Side-chain swaps in an antibody Fv directed at UreE

A leucine on a β-strand, flanked by a basic stretch on one side and a short loop on the other, marked the site studied on urease accessory protein UreE from Alphaproteobacteria. All structures and binding outcomes were computational estimates, and none was measured. Residues were numbered sequentially along each chain, not by an antibody convention.

Target sequence: MMITLEFEARFLRRKRMLTDCGLPFIVDLPETVSLDAGDAFLLDDGRRVIVRAAAEPVVEIRHKNLAKIAWHIGNRHTPCEIRQDYLVIRRDHVLEDLLVRLGTTLAIAEAPFNPEGGAYGVGRTHGHAH

Starting Fv: VH: EVQLVESGGGLVQPGGSLRLSCAASGFTYSSYVDHWVRQAPGKGLEWVGWIVTLTGLTDYADSVKGRFTISADTSKNTAYLQMNSLRAEDTAVYYCARMNNQAHYWGQGTLVTVSS VL: DIQMTQSPSSLSASVGDRVTITCRASQDIYDNLAWYQQKPGKAPKLLIYSADLLKSGVPSRFSGSGSGTDFTLTISSLQPEDFATYYCQQDDLFSWTFGQGTKVEIK

The two are predicted to dock like this:
Amino acid sequence: MMITLEFEARFLRRKRMLTDCGLPFIVDLPETVSLDAGDAFLLDDGRRVIVRAAAEPVVEIRHKNLAKIAWHIGNRHTPCEIRQDYLVIRRDHVLEDLLVRLGTTLAIAEAPFNPEGGAYGVGRTHGHAH
Amino acid sequence: EVQLVESGGGLVQPGGSLRLSCAASGFTYSSYVDHWVRQAPGKGLEWVGWIVTLTGLTDYADSVKGRFTISADTSKNTAYLQMNSLRAEDTAVYYCARMNNQAHYWGQGTLVTVSS
Amino acid sequence: DIQMTQSPSSLSASVGDRVTITCRASQDIYDNLAWYQQKPGKAPKLLIYSADLLKSGVPSRFSGSGSGTDFTLTISSLQPEDFATYYCQQDDLFSWTFGQGTKVEIK
């Protein structure tokens, strides 16, 4: 089974959730966890619910020196997806204005947002949900 | 550009019936919980019931259980509230609201008046 | 069932005032709380979700805090367009309960 979540909805502790196919289940974890695309919940009946990233409003950032721009974004502690030829952040008018002043080209898109996170976060299984 | 539009409100006698519709447009996901919420004139918000759009699973407030039925037609992207055995205290603006794991959306409401 | 109790039920304030509204849940609802603004003749407008997350497009003078059973909505500097009724809501996907509302009026 699958659950498709925007970035902000991928921070969970205790919440009733709905799979993409309409199955309700409860997440009940001892502490808030950050979910990456590909992570999974293990339900009490042994079924798995795999997390996918939903398309959401993002901005694609292009610049001749992406490393410089990524450093500025990181210095502000903003989640950032690093692609080969561009960076991605969620829409943020204040940061977008700064990036324009730094000489970036911005493009608005609706796309999955998978920011740089823990280097070892691929495909994790989280505790039981019901 | 998402939108929920309620319709079907009007004046009805006590004991009568009405069916409200909630037409959804612009939504990109197919699995939602659609809620009905009502507000009597000058009063607060009262939850009425919900439906899971894909499975048809429902639940209701005790105040309407047995009299109201929620259904959905996924081919028309529309939820319905069938109200039977209407009473004066059912007079309210009825809102549909749609929720998924990320966000809430509200319609603008439709007025139901139950009066002789 | 979960009950949501707002305080105060009404208040009078002037433009520029700091306004605080509280909401108490009858049992632990973690951070599953939303705040709404409603003006006469209009549908409720979502301001805050997950107790402290500001909905896109809502002015930053609005903020939410709290978890568990005690929650607060704050308007840091009241503006003319903020005179309205405010509701808290437990917004679990399948369990919706509203507070009774707080009317914020011009002094």
């Amino acid at each position: 089974m699958m659950i498709t979540l925007e970035f902000e909805a991928r921070f969970l502790r205790r919440k009733r959730m709905l799979t993409d196919c309409g199955l309700p289940f409860i997440v009940d974890l001892p502490e808030t966890v950050s979910l990456d695309a590909g992570d999974a919940f293990l339900l009490d009946d042994g079924r798995r619910v795999i997390v996918r990233a939903a398309a959401e409003p993002v901005v694609e950032i292009r610049h001749k020196n992406l490393a410089k721009i990524a450093w500025h974004i990181g210095n502000r502690h903003t989640p950032c997806e690093i692609r080969q030829d561009y960076l991605v952040i969620r829409r943020d008018h204040v940061l977008e204005d700064l990036l324009v002043r730094l000489g970036t080209t911005l493009a608005i898109a609706e796309a999955p947002f998978n920011p740089e996170g823990g280097a070892y976060g691929v495909g994790r299984t989280h505790g039981h949900a019901h | 550009e998402v939108q929920l539009v309620e319709s079907g409100g009007g004046l009805v006698q006590p004991g009568g019936s009405l069916r409200l519709s909630c037409a959804a447009s612009g939504f990109t996901y197919s699995s939602y919980v659609d809620h009905w919420v009502r507000q009597a004139p000058g009063k607060g918000l009262e939850w009425v019931g919900w439906i899971v759009t894909l499975t048809g699973l429902t639940d209701y407030a005790d105040s309407v259980k047995g009299r109201f039925t929620i259904s959905a037609d996924t081919s028309k992207n529309t939820a319905y509230l069938q109200m039977n055995s209407l009473r004066a205290e059912d007079t309210a603006v009825y809102y549909c609201a749609r929720m998924n794991n990320q966000a809430h959306y509200w319609g603008q409401g439709t007025l139901v008046t139950v009066s002789s | 069932d979960i009950q949501m109790t707002q305080s105060p039920s009404s208040l009078s304030a002037s433009v520029g005032d700091r306004v605080t509204i509280t909401c108490r849940a009858s049992q632990d609802i973690y951070d599953n709380l939303a705040w709404y603004q409603q003006k006469p003749g209009k549908a409720p407008k979502l301001l805050i979700y997950s107790a402290d997350l500001l909905k896109s497009g809502v002015p930053s003078r609005f903020s939410g805090s709290g978890s568990g059973t005690d929650f607060t909505l704050t308007i840091s500097s009241l503006q003319p367009e903020d005179f309205a009724t405010y509701y808290c809501q437990q917004d679990d996907l399948f369990s919706w309960t509203f507070g009774q509302g707080t009317k914020v009026e011009i002094k």

That leucine, target Leu18, lay against heavy-chain Val52 and light-chain Leu93 and Phe94, and its backbone hydrogen-bonded to heavy-chain Asn101. The light chain faced the target's basic stretch, Arg13 to Arg16, while the heavy chain reached the loop at Cys21 and Gly22 and the segment from Thr4 to Ala9.

The first candidate carried heavy-chain Gln102→Ser in CDR-H3. The glutamine had hydrogen-bonded to the backbone of target Thr4 and rested against Leu5, Glu6 and Ala9. This candidate scored below the starting design and was dropped. Serine only grazed the latter three residues and lost the hydrogen bond, probably because it was too short. New contacts from heavy-chain Tyr29 and Asn101 did not compensate.

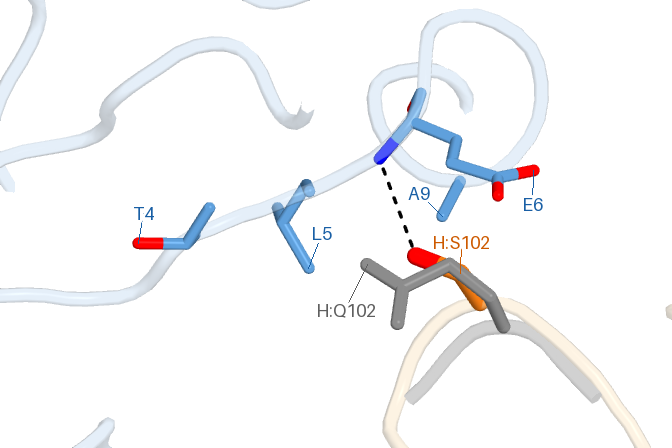
Heavy-chain Gln102→Ser beside target Thr4, Leu5, Glu6 and Ala9, with the old side chain gray, the new one orange and the target residues blue. Dashes in these pictures mark polar contacts in a single prediction; the text counts only contacts that most of the models share.

Light-chain Tyr30→Asp replaced a CDR-L1 tyrosine that lay against target Arg14 and hydrogen-bonded to it. The predicted effect was positive, and the candidate became the running best. The aspartate formed a salt bridge with target Arg13, and light-chain Asp28 gained one with target Arg14. Pairing charges with these arginines apparently outweighed losing both the aromatic ring and a contact between light-chain Leu93 and target Arg16.

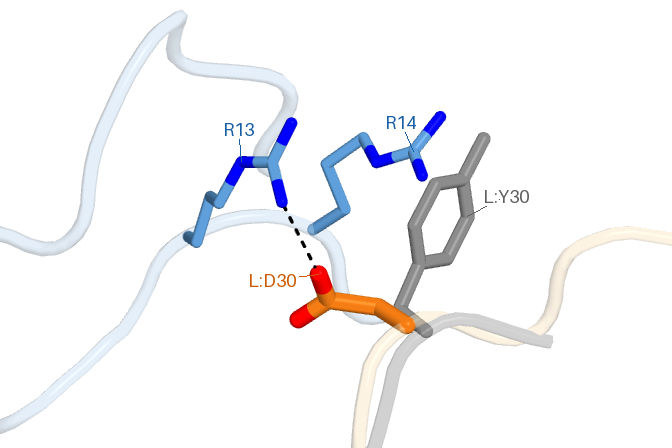
Light-chain Tyr30→Asp with target Arg13 and Arg14.

In CDR-H1, heavy-chain Ser31→Gly removed a side chain that touched target Leu18. The candidate ranked lower than the running best, so serine stayed. Glycine made a backbone-to-backbone hydrogen bond with target Asp20, but the lost packing and added flexibility may have cost more.

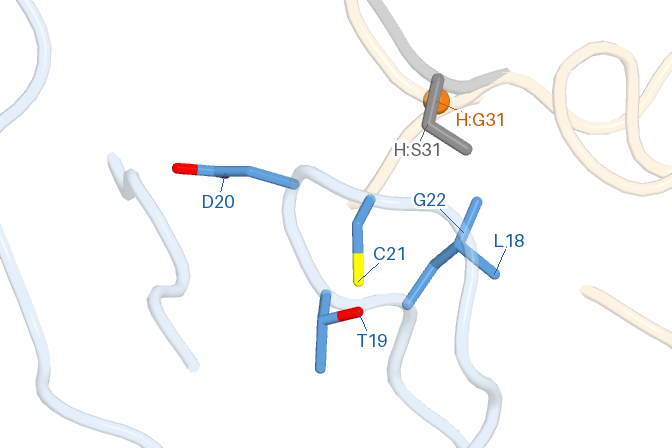
Heavy-chain Ser31→Gly with target Leu18 through Gly22.

The next candidate combined heavy-chain Thr55→His/light-chain Leu93→Phe. The CDR-H2 threonine had contacted target Gly22, and the CDR-L3 leucine had covered target Met17 and Leu18. The pair scored far below the running best and was discarded. The complex could not be modelled reliably, so crowding by the larger rings remained a conjecture, and neither swap could be blamed alone.

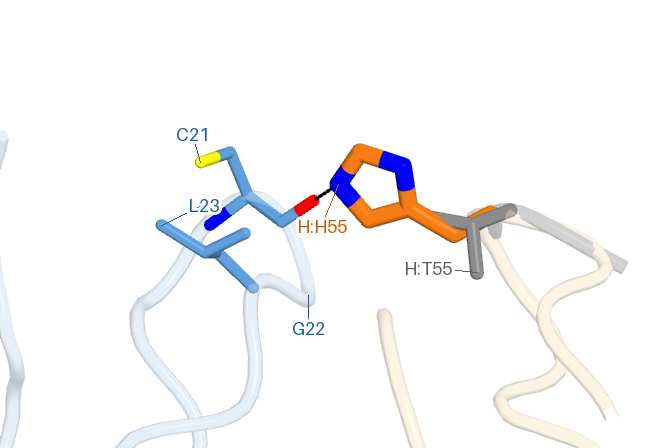
Heavy-chain Thr55→His with target Cys21, Gly22 and Leu23.

Heavy-chain Gln102→Ile put a hydrophobic residue where glutamine met target Leu5, Glu6 and Ala9. This candidate was predicted to bind much more weakly and was not kept. No dependable binding geometry emerged. A β-branched side chain unable to hydrogen-bond plausibly fitted poorly beside exposed target backbone.

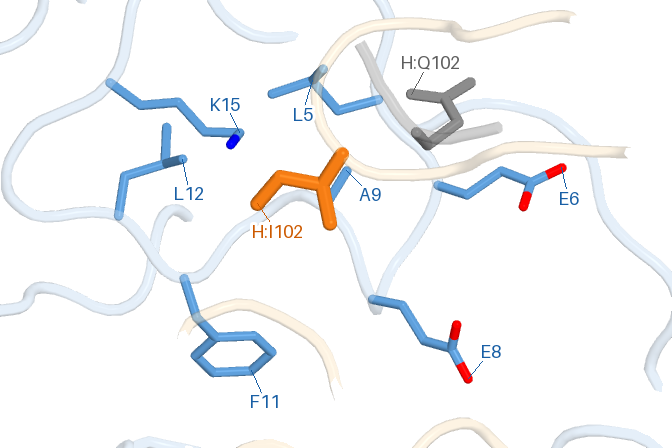
Heavy-chain Gln102→Ile with target residues including Leu5, Glu6, Glu8 and Ala9.

Light-chain Ser95→Asn altered a CDR-L3 position with no consistent target contact. The ranking was essentially unchanged, and serine was retained. Asparagine only brushed target Arg16, suggesting a peripheral position.

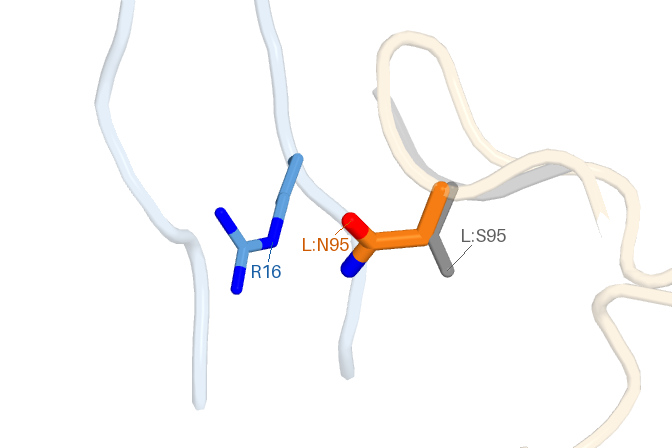
Light-chain Ser95→Asn with target Arg16.

Heavy-chain Ser31→Arg exchanged the serine on target Leu18 for a long, positively charged residue. The swap was computed to be strongly unfavorable and was rejected. The Fv could not be placed with confidence, leaving no contacts to interpret, though arginine may simply have been too large for the space.

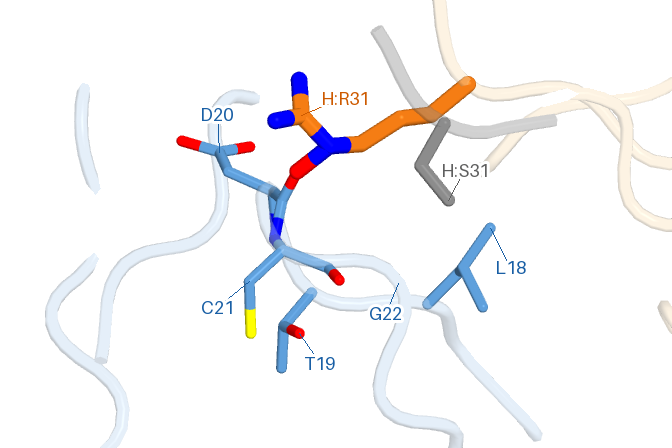
Heavy-chain Ser31→Arg with target Leu18 through Gly22.

Heavy-chain Tyr29→Leu/Thr55→His changed a CDR-H1 tyrosine without a stable target partner and the threonine next to target Gly22. The candidate ranked lower, and the running best stood. Leucine likewise found no partner. Histidine kept the Gly22 contact and hydrogen-bonded to the backbone of target Cys21, but heavy-chain Leu54 lost its packing against that cysteine. This may have been a poor exchange, although the histidine was never tested alone.

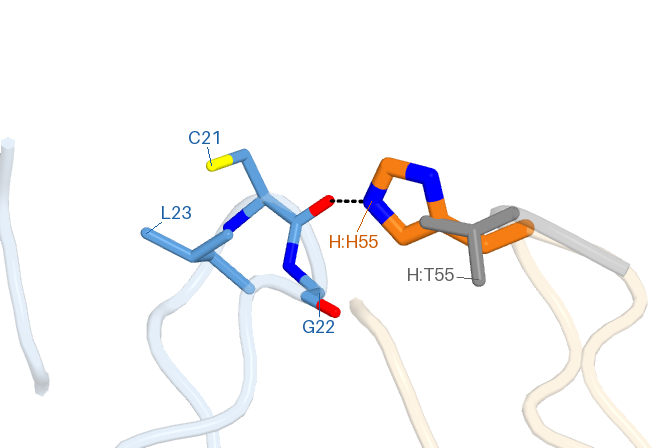
Heavy-chain Thr55→His beside target Cys21, Gly22 and Leu23.

Heavy-chain Gln102→Asn shortened by one methylene the side chain lying against target Leu5, Glu6 and Ala9. The candidate was predicted to bind more tightly and became the running best. Asparagine hydrogen-bonded to the backbone of both target Thr4 and Glu6 while staying against Leu5 and Glu6. Taken with serine and isoleucine, this suggested that the position needed a polar group held at a particular distance, which the shorter amide supplied best.

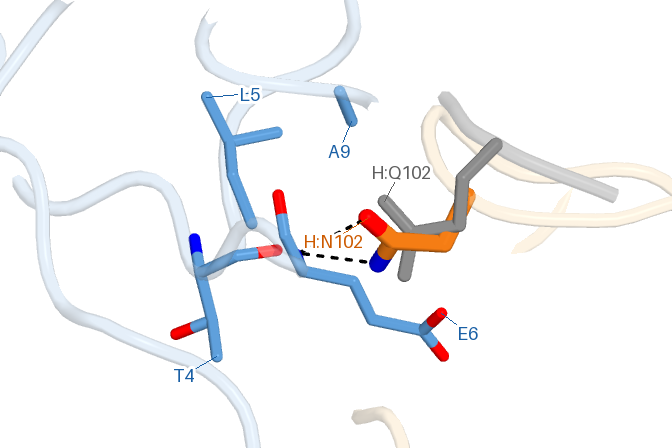
Heavy-chain Gln102→Asn with target Thr4, Leu5, Glu6 and Ala9.

Heavy-chain Ser31→Gln/light-chain Asp52→Asn followed. In the running best, the serine now only skimmed target Leu18, Thr19, Asp20 and Gly22, and the CDR-L2 aspartate just reached target His128. The predicted effect was negative, and neither swap was kept. Glutamine settled against target Leu18 and Gly22, but heavy-chain Val52 lost its own contact with that leucine, and the new asparagine had no lasting partner. Glutamine may have displaced useful packing, though the light-chain swap could also have contributed.

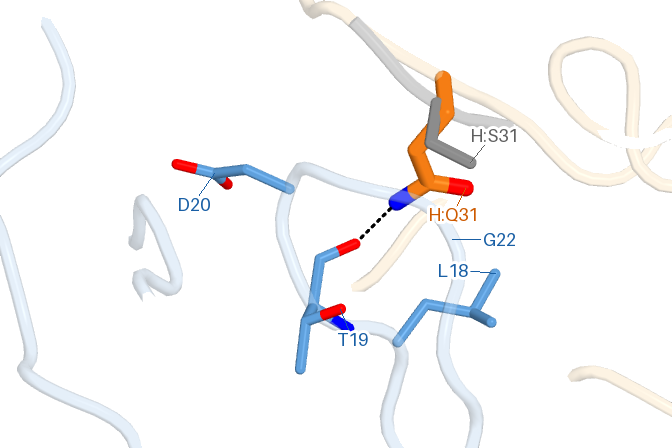
Heavy-chain Ser31→Gln with target Leu18, Thr19, Asp20 and Gly22.

Light-chain Ser50→Gly removed a CDR-L2 side chain in marginal contact with target Lys15. The candidate scored about level with the running best and was not adopted. Glycine made no consistent contact, while heavy-chain Asn101 gained one with target Leu18. The serine had apparently contributed little.

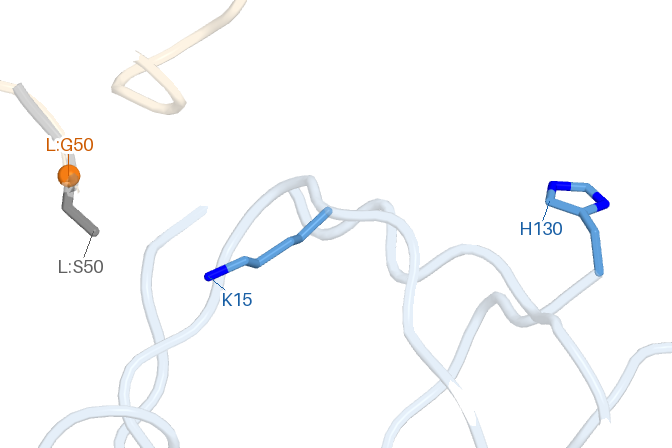
Light-chain Ser50→Gly with target Lys15 and His130.

Heavy-chain Ser31→Ala/light-chain Tyr49→Arg changed the serine loosely adjoining target Leu18, Thr19, Asp20 and Gly22, along with a framework tyrosine that grazed target Glu8. The pair scored above the running best, and both swaps were carried forward. Alanine packed against target Leu18 and made the backbone hydrogen bond with Asp20 seen earlier with glycine, a combination that plausibly helped. The arginine sat near the like charge of target Lys15, which offered no explanation for a gain. Heavy-chain Tyr29 also lost contact with target Ala54, and heavy-chain Ser30 lost a hydrogen bond to target Asp20. Neither swap was isolated, so the credit belonged to the pair.

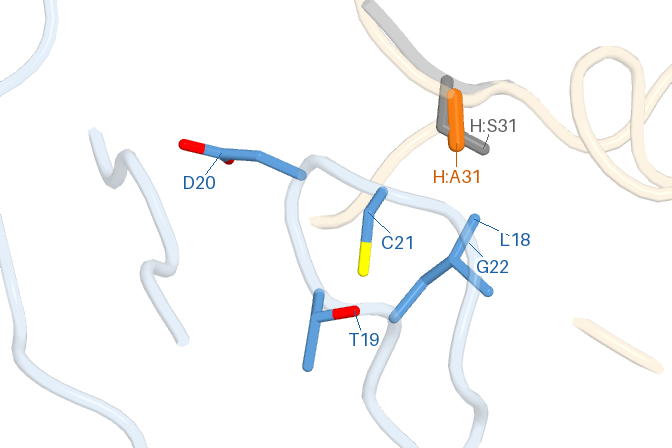
Heavy-chain Ser31→Ala with target Leu18 through Gly22.

Light-chain Asp28→Glu/Ser50→Asp lengthened the acid paired with target Arg14 and replaced the serine at the edge of target Lys15. The predicted effect was neutral, leaving the running best in place. Light-chain Asp50 formed a salt bridge with target Lys15, which also gained a hydrogen bond from light-chain Asn32 and no longer lay close to light-chain Arg49. However, the glutamate lost the bridge to target Arg14, and light-chain Asp30 switched to that arginine from target Arg13. Gains and losses seemed to cancel.

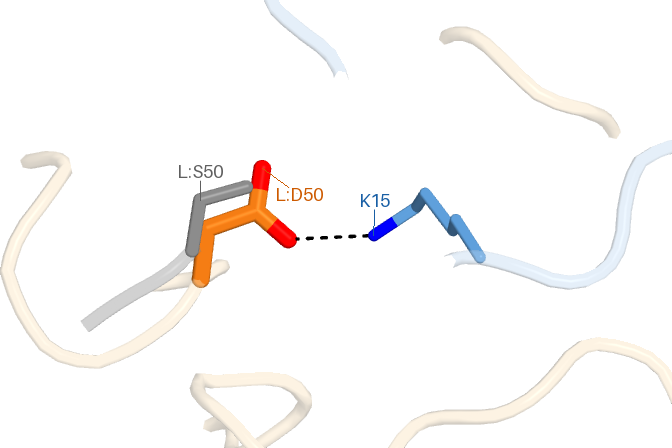
Light-chain Ser50→Asp with target Lys15.

Heavy-chain Ser30→Arg/Ala31→His replaced a serine that lightly touched target Asp20 and the alanine that engaged target Leu18 and Asp20. The candidate ranked far lower and was set aside. Arginine found no steady partner despite the nearby acid. Histidine leaned on target Asp20 but lost both the Leu18 packing and the backbone hydrogen bond, consistent with limited room at heavy-chain position 31, although the two swaps were not separated.

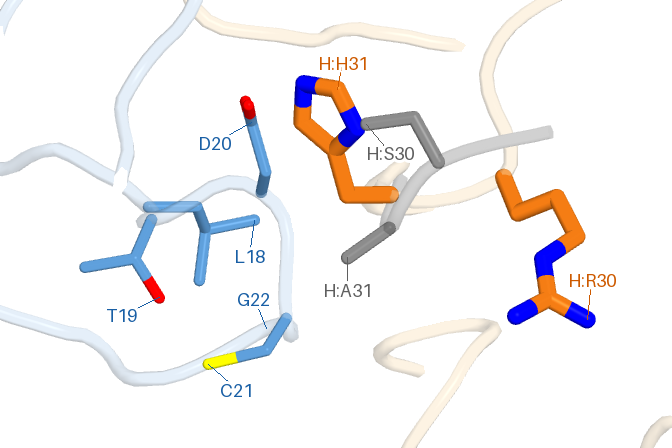
Heavy-chain Ser30→Arg/Ala31→His with target Leu18 through Gly22.

The best design overall carried heavy-chain Ser31→Ala/Gln102→Asn and light-chain Tyr30→Asp/Tyr49→Arg. It ranked far higher than the starting Fv, and its interface was predicted with confidence.

Final Fv: VH: EVQLVESGGGLVQPGGSLRLSCAASGFTYSAYVDHWVRQAPGKGLEWVGWIVTLTGLTDYADSVKGRFTISADTSKNTAYLQMNSLRAEDTAVYYCARMNNNAHYWGQGTLVTVSS VL: DIQMTQSPSSLSASVGDRVTITCRASQDIDDNLAWYQQKPGKAPKLLIRSADLLKSGVPSRFSGSGSGTDFTLTISSLQPEDFATYYCQQDDLFSWTFGQGTKVEIK

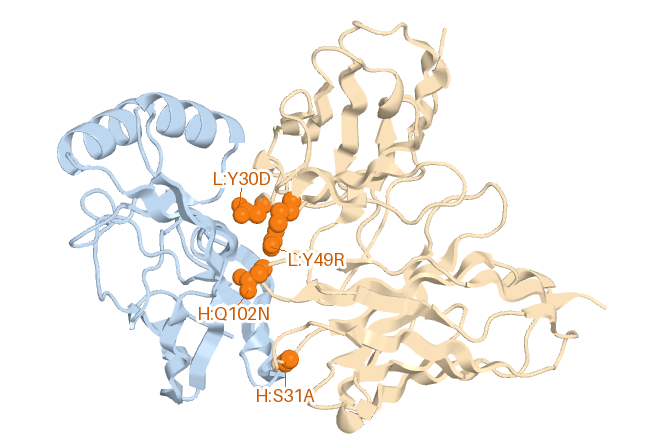
The whole final complex, with the target pale blue, the Fv pale orange and the side chains that differ from the start as orange spheres.

Overall, the predictions favored hydrophobic cover over target Met17 and Leu18, supplied by heavy-chain Ala31 and Val52 and light-chain Leu93, with heavy-chain Leu54 and Thr55 and light-chain Phe94 packing nearby. They favored short amides facing exposed backbone: heavy-chain Asn102 at target Thr4 and Glu6, alongside the unvaried heavy-chain Asn101 at target Leu18 and light-chain Asn32 at target Arg14. Acids suited the basic stretch, where light-chain Asp30, Asp28 and Asp92 paired with target Arg13, Arg14 and Arg16, respectively, although a new salt bridge brought no net gain when another was lost. Light-chain Arg49 had no demonstrated benefit of its own. The predictions disfavored serine or isoleucine at heavy-chain 102, glycine or large residues at heavy-chain 31, and the paired swaps that placed rings at heavy-chain 55 or light-chain 93.